# Nanobody replacements against a Bacteroides DUF3168 domain-containing protein

Target, a DUF3168 domain-containing protein from Bacteroides: MGKKSALSIEDDIYNTLVDVLPGIIKGTLYKKGTRPLDSSSEDAVIAISGGDSEQIQTIRAHINIYVPDINNGTGNLVEDKTRLKELADHDETIVEALNDALFEEYSFRLYKLTDSFAEPDMKQHFVNVNLEIERITF

Starting nanobody, numbered sequentially along its chain: QVQLVESGGGLVQAGDSLRLSCAASGRTFSRFPAGWFRQAPGKERERVASISPSGRRTDYADSVKGRFTISRDNAKRTLYLQMNTLKPEDTAVYYCAAADFRSYAYWGQGTQVTVSS

Co-folded model of the target and the binder:
Amino acid sequence: MGKKSALSIEDDIYNTLVDVLPGIIKGTLYKKGTRPLDSSSEDAVIAISGGDSEQIQTIRAHINIYVPDINNGTGNLVEDKTRLKELADHDETIVEALNDALFEEYSFRLYKLTDSFAEPDMKQHFVNVNLEIERITF
Amino acid sequence: QVQLVESGGGLVQAGDSLRLSCAASGRTFSRFPAGWFRQAPGKERERVASISPSGRRTDYADSVKGRFTISRDNAKRTLYLQMNTLKPEDTAVYYCAAADFRSYAYWGQGTQVTVSS
């Protein structure tokens, strides 16, 4: 039994969510740094955002779900508030799936209010699901 | 915050079956992984079986695979352990436990199972 790197934890999350997210998002699940820069699809991206380097008891991660801006009939692109809300309302579904699939090794919880943010350079907004992760001990 | 109470232990013969129950209080039981642990005299407590929050995934110690079945009924806030083909080496105090984010934090007081030859 070796220790786990951020890359391995990312893989465990990815391998779980590839079975879950097709029922939620219209695009593709990516690991950090692998989403095509020109994608306009409703993709999700996993990133490990860190942990205490002196104590590897708590790991932070997030999942960003990107939603293309929509034309509101005036020629302007605006946020798709309806779709962003639908996706944000799945944050607990994601956490439940992770806790169920990985229950022997990890415990997951939301640690921030799930919210959306602009990605204006890509004419998109994204839902930001924030995860706090601890390895379960006996 | 969560209280756990085991029942169903007793004295049985080798080869018999026994079903343990664990009643949980507290509205958050269904959000946690749960498990059965046991401790024989002079030995450390060991995991027997564990079950995911939804009940859809399970894991077993090698010594009980194929003989024991863990299940849960979240509507009744109850955890079960069906123990078949019992052996004298299964003799132990059996504990119900639930994990809270980080570790198995909630424990029952235990129920004695004794298997005579």

All structures and binding changes described here are computed predictions, unconfirmed by measurement.

## Variant 1

Does Ile51Leu/Phe101Pro improve predicted binding to the target?

Result: No, it is a regression, and the starting design remains the incumbent. The binder's Phe101, in CDR3, lies against target strand residues Ser107, Phe108, Arg109, Glu132 and Glu134, with a backbone hydrogen bond to Ser107. Its Ile51, in CDR2, only grazes target Phe103. The variant cannot be placed reliably. Proline lacks both an aromatic ring and a backbone NH, making it the likelier cause.

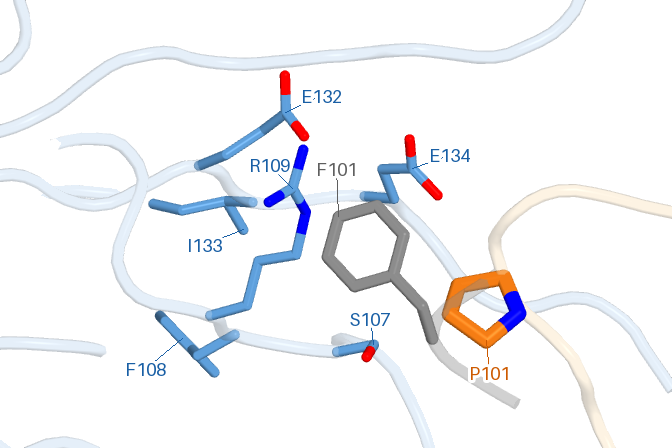
Phe101Pro is shown with the old side chain gray, the new one orange, and target residues including Ser107, Arg109 and Glu134 blue. The close-ups each come from a single predicted structure, whose polar contacts are dashed; a bond that most other predictions lack is treated as absent in the text.

## Variant 2

Going by predicted binding, would I regret ordering Ser50Lys/Ser54Gln/Tyr104Phe?

Result: Probably; modelled binding gets much worse, so the incumbent stays. In the binder's CDR2, Ser50 hydrogen-bonds to target Glu104 and Ser54 to target Asp100, while CDR3's Tyr104 rests on target Phe138. No dependable complex emerges for the variant. Lysine and glutamine can pair with acids, but may be too long for these sites.

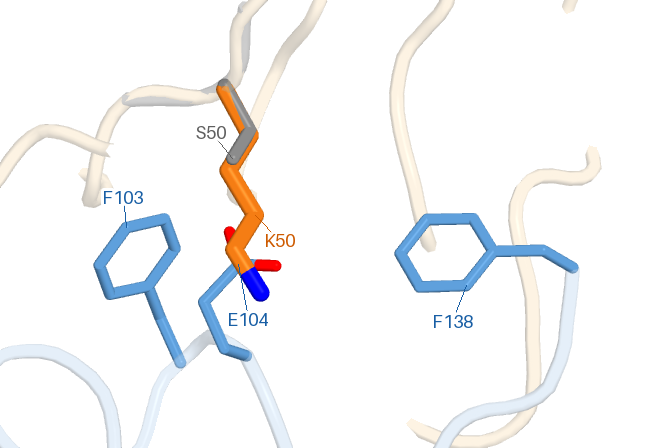
Ser50Lys is overlaid on the incumbent's pose near target Phe103, Glu104 and Phe138.

## Variant 3

Is Ser50Gly/Gly55Trp/Tyr104Trp predicted to bind better than, worse than or the same as the incumbent?

Result: Far worse, and it is dropped. Glycine removes the hydroxyl that bonds to target Glu104. Tryptophan adds bulk at CDR2's Gly55, which skims target Asp100, and at the binder's Tyr104, beside target Phe138. Lost bonding or crowding could be responsible, but the new contacts are uncertain.

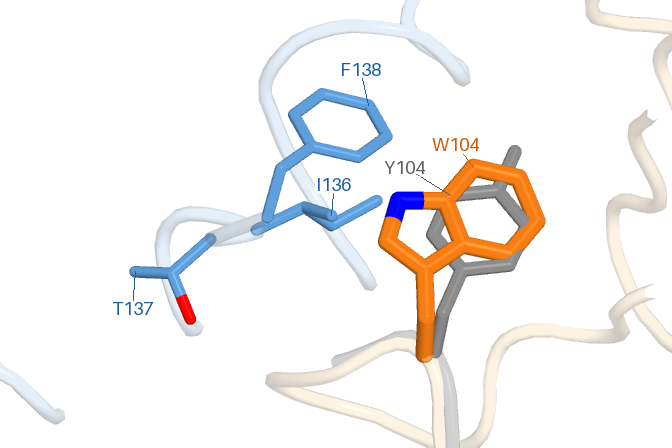
Tyr104Trp is superimposed on the incumbent's pose beside target Ile136, Thr137 and Phe138.

## Variant 4

Is the effect of Ser52Asn/Arg56His/Asp59Leu on computed affinity enhancing, neutral or detrimental?

Result: Neutral, so these CDR2 replacements are not kept. Like serine, Asn52 touches target Asp100 and Phe103, though its hydrogen bond now goes to Asp100's backbone. His56 loses a marginal contact with that aspartate. Leu59 removes a negative charge near target Glu104 and lies against it and Phe103.

Elsewhere, the binder's Arg31 and Arg47 gain salt bridges to target Glu96 and Glu104 respectively, while its Arg57 stops resting on target Ala101. The gains and losses may cancel.

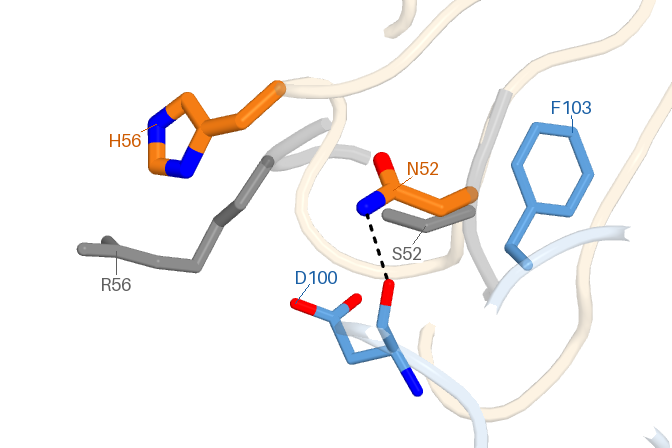
Ser52Asn/Arg56His appears with target Asp100 and Phe103.

## Variant 5

Does Ile51Asp/Ser52Thr/Arg102Asp hurt predicted binding?

Result: Yes, severely, and the incumbent stands. CDR3's Arg102 forms a salt bridge with target Glu134, which aspartate would probably repel. Asp51 puts a charge at a hydrophobic binder position, and Thr52 adds a branch where serine fits against target Asp100 and Phe103. Without a trustworthy model of the complex, any of these could contribute.

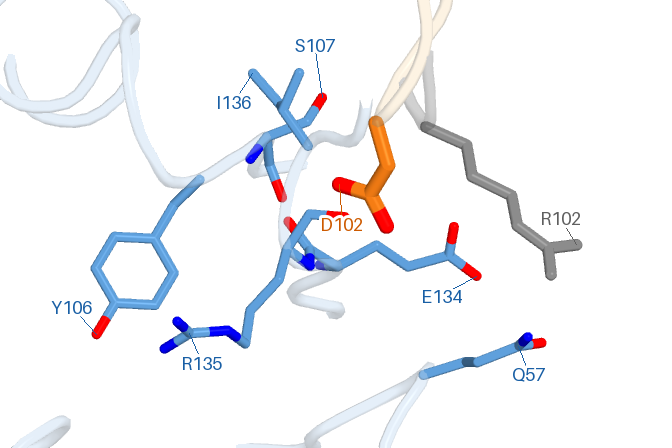
Arg102Asp is laid onto the incumbent's pose near target Ser107, Glu134 and Arg135.

## Variant 6

Does Ile51Phe/Thr58Tyr represent an improvement in modelled binding?

Result: No, it is a step back and is set aside. Both original CDR2 residues only brush target Phe103, and the variant has no reliable placement, so contacts do not explain the loss. The larger rings might disturb the loop's shape.

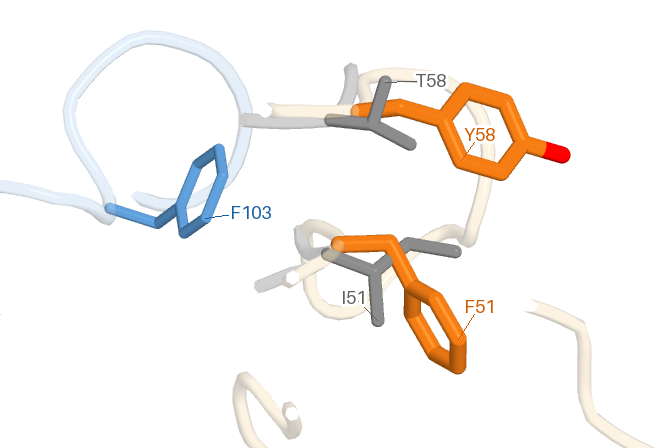
Ile51Phe/Thr58Tyr is drawn with target Phe103.

## Variant 7

Is Pro33Glu/Phe101Arg an order I would regret, binding-wise?

Result: Probably; predicted binding gets worse, and nothing carries forward. CDR1's Pro33 sits against target Phe103, and the binder's Phe101 covers the target strands. Both nonpolar side chains become charged, and their new contacts cannot be established. Losing the ring may cost packing, while glutamate may suit this acidic surface poorly.

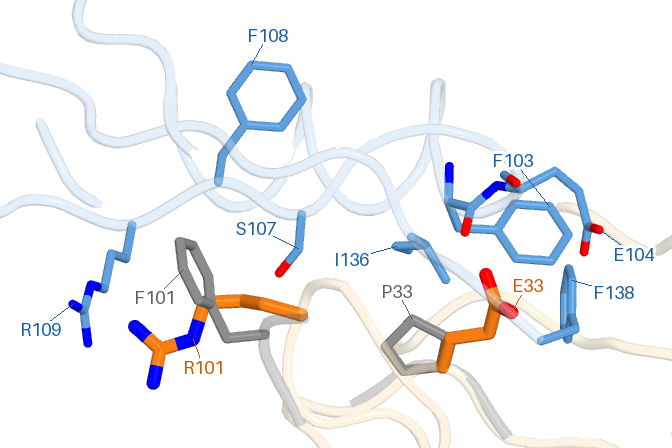
Pro33Glu/Phe101Arg is overlaid on the incumbent's pose among target Phe103, Glu104, Ser107 and Arg109.

## Variant 8

Compared with the incumbent, is the expected binding of Arg102Ser/Ser103Arg better, worse or the same?

Result: Better, and it becomes the incumbent. In CDR3, Ser102 stays against target Glu134, exchanging arginine's salt bridge for a hydrogen bond. Binder position 103, previously without a stable contact, now just reaches the same glutamate. CDR1's Arg31 also gains a salt bridge to target Glu96. Shifting the arginine may ease the fit while keeping a positive charge nearby, though neither replacement is tested alone.

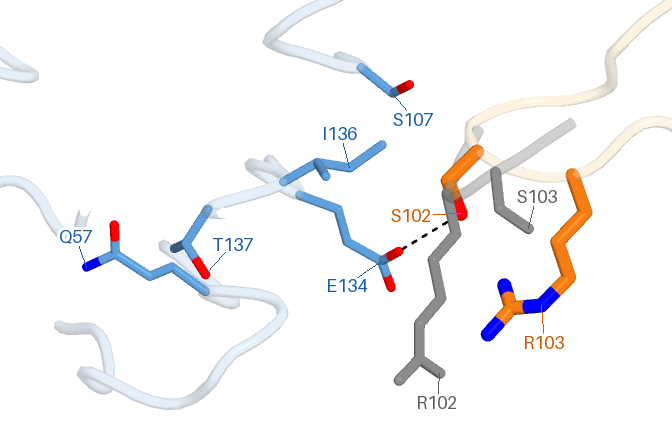
Arg102Ser/Ser103Arg is shown near target Ser107, Glu134 and Ile136.

## Variant 9

How would you classify Arg31Trp/Ser52Arg/Phe101Asp for predicted affinity: enhancing, neutral or detrimental?

Result: Strongly detrimental, so the incumbent holds. Trp31 cannot keep the salt bridge to target Glu96, and Arg52 replaces a small hydrogen-bonding partner of target Asp100 with a long side chain. Asp101 puts an acid where the ring meets target Glu132 and Glu134. Crowding and repulsion are plausible, although no convincing bound structure is available to show them.

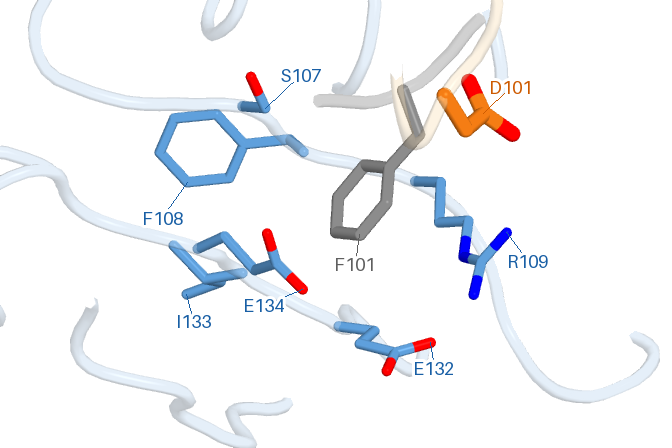
Phe101Asp is superimposed on the incumbent's pose against target Arg109, Glu132 and Glu134.

## Variant 10

Is Ser52Gly/Phe101Trp expected to hurt binding?

Result: Yes, it hurts, and it is discarded. Gly52 loses serine's hydrogen bond to target Asp100 and hardly reaches target Phe103. Trp101 keeps the backbone bond to target Ser107 and most of the strand contacts, but loses target Ile133. The cost could come from the missing serine, the bigger ring or both.

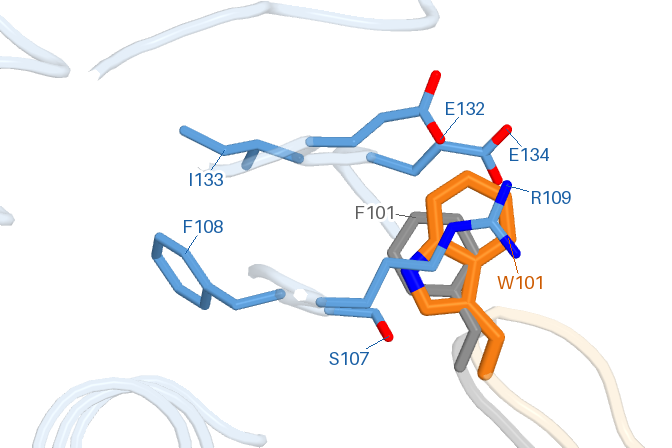
Phe101Trp appears beside target Ser107, Phe108, Arg109 and Ile133.

## Variant 11

Is Phe32His/Pro33Arg/Arg57Lys an improvement in computed binding?

Result: Yes, and all three replacements join the incumbent. In CDR1, Arg33 preserves proline's contact with target Phe103 and adds a hydrogen bond to target Ser107. Binder position 32 has no lasting contact before or after. CDR2's Lys57 still touches target Phe103 and bonds to the backbone of target Ala101, though it packs less against that alanine. Arg33's long stem and polar tip plausibly help, but its contribution is not isolated.

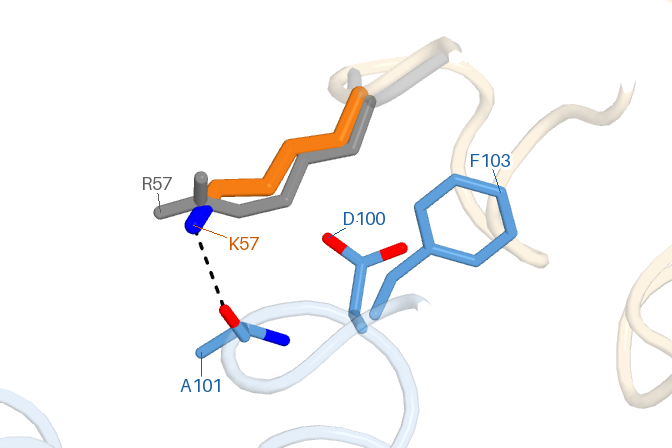
Arg57Lys is drawn with target Asp100, Ala101 and Phe103.

## Variant 12

Would the binding predictions make me regret ordering Arg33Tyr/Ser54Thr?

Result: Probably; expected binding falls sharply, and the incumbent is retained. The binder's Arg33 links target Phe103 and Ser107, while its Ser54 holds target Asp100 through backbone and side-chain hydrogen bonds. The variant's position is unresolved. A rigid tyrosine may not reproduce arginine's reach, and threonine's extra methyl may crowd the loop.

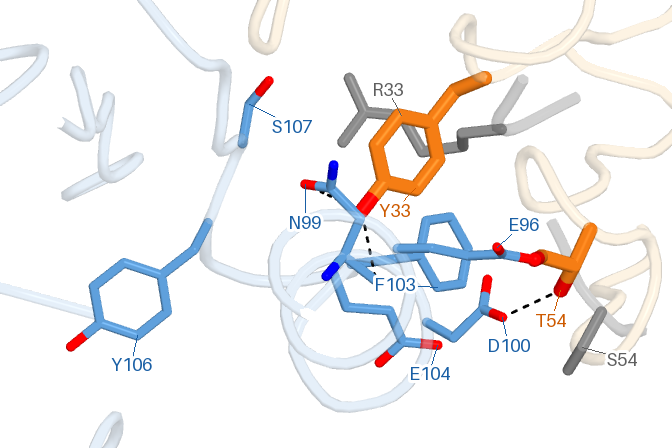
Arg33Tyr/Ser54Thr is shown with target Asp100, Phe103 and Ser107.

## Variant 13

Is modelled binding better, worse or the same with Ile51Val/Ser54Ile/Tyr104Phe?

Result: Much worse, leaving the incumbent in place. Ile54 touches target Glu96 and Asp100 but loses serine's hydrogen bonds to Asp100. Val51 still grazes target Phe103, and Phe104 loses tyrosine's faint contact with target Glu104. The binder's Arg56 settles against target Asp100, while its Arg31 loses the salt bridge to target Glu96. Trading polar bonds for a hydrophobic group beside two acids is the likeliest problem.

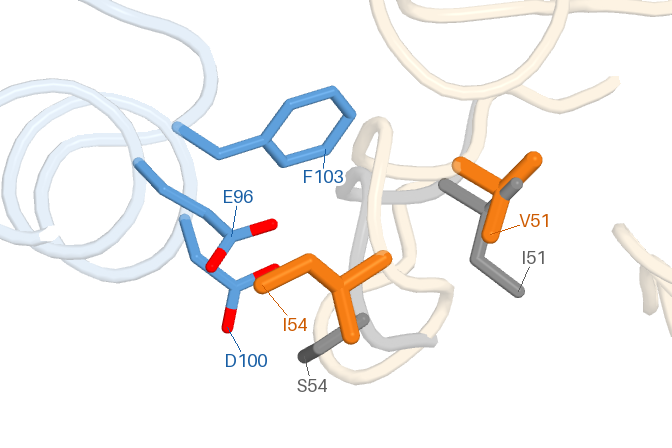
Ile51Val/Ser54Ile appears near target Glu96, Asp100 and Phe103.

## Variant 14

For predicted affinity, is Ser52Ala/Ser54Asn/Arg56Gly enhancing, neutral or detrimental?

Result: Enhancing, making this the new incumbent. Ala52 stays against target Phe103 but lets go of target Asp100, and Gly56 gives up the incumbent's salt bridge to that aspartate. Asn54 keeps both kinds of hydrogen bond to it and adds packing. A closer asparagine fit, perhaps helped by glycine's flexibility, may outweigh the lost bonds, but the gain belongs to the three together.

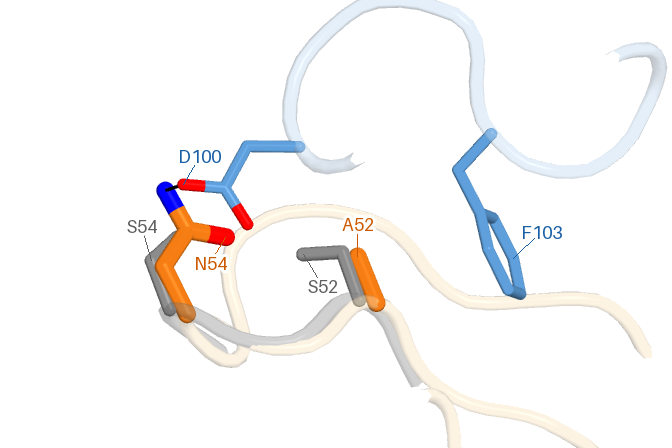
Ser52Ala/Ser54Asn is drawn beside target Asp100 and Phe103.

## Variant 15

Does Asn54Ser/Phe101Arg/Ser102Arg harm computed binding?

Result: Yes, greatly, and it is not adopted. The replacements alter Asn54's fit with target Asp100, Phe101's packing across the target strands and Ser102's bond to target Glu134. No credible complex shows what takes their place. Ser54 and Arg102 are tolerated in the starting design, whereas Arg101 also features in the loss in variant 7. That casts suspicion on removing the ring, though the reversions may add to the cost.

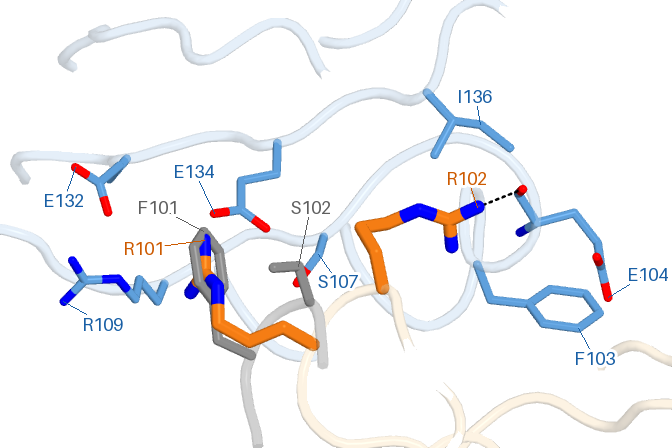
Phe101Arg/Ser102Arg is laid onto the incumbent's pose near target Arg109, Glu132 and Glu134.

## What this target wants from a binder

The best design overall is variant 14: QVQLVESGGGLVQAGDSLRLSCAASGRTFSRHRAGWFRQAPGKERERVASIAPNGGKTDYADSVKGRFTISRDNAKRTLYLQMNTLKPEDTAVYYCAAADFSRYAYWGQGTQVTVSS

It carries Phe32His/Pro33Arg/Ser52Ala/Ser54Asn/Arg56Gly/Arg57Lys/Arg102Ser/Ser103Arg and is predicted to bind far better than the start, with a confidently modelled interface.

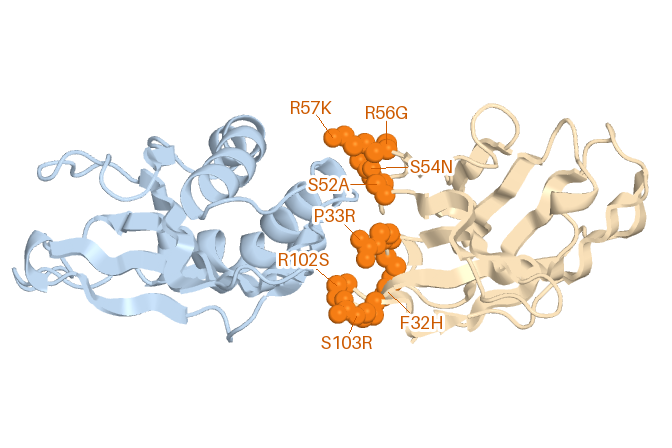
The final complex shows the target in pale blue, the binder in pale orange and side chains that differ from the start as orange spheres.

The predictions favor phenylalanine at binder position 101, spanning the target strands at Ser107 to Arg109 and Glu132 to Glu134. Around target Phe103, they favor small side chains at binder positions 50 and 52 and long, basic ones at 33 and 57, which also hydrogen-bond to target Ser107 and Ala101 respectively.

For the target's acids, they favor compact hydrogen-bonding residues and positive charges. The binder's Asn54 meets target Asp100, and its Arg31 meets target Glu96. Its Ser50 and framework Arg47 share target Glu104, while its Ser102 and Arg103 share target Glu134. Binder Asp59 remains near target Glu104, but the variant that removes this like charge brings no net gain.

The predictions disfavor variants that replace the binder's Phe101 or Ser50, introduce acids, add bulk at 51, 55 or 58, or put threonine, isoleucine or glutamine at 54. Because every variant combines replacements, each of these single-position preferences remains an inference.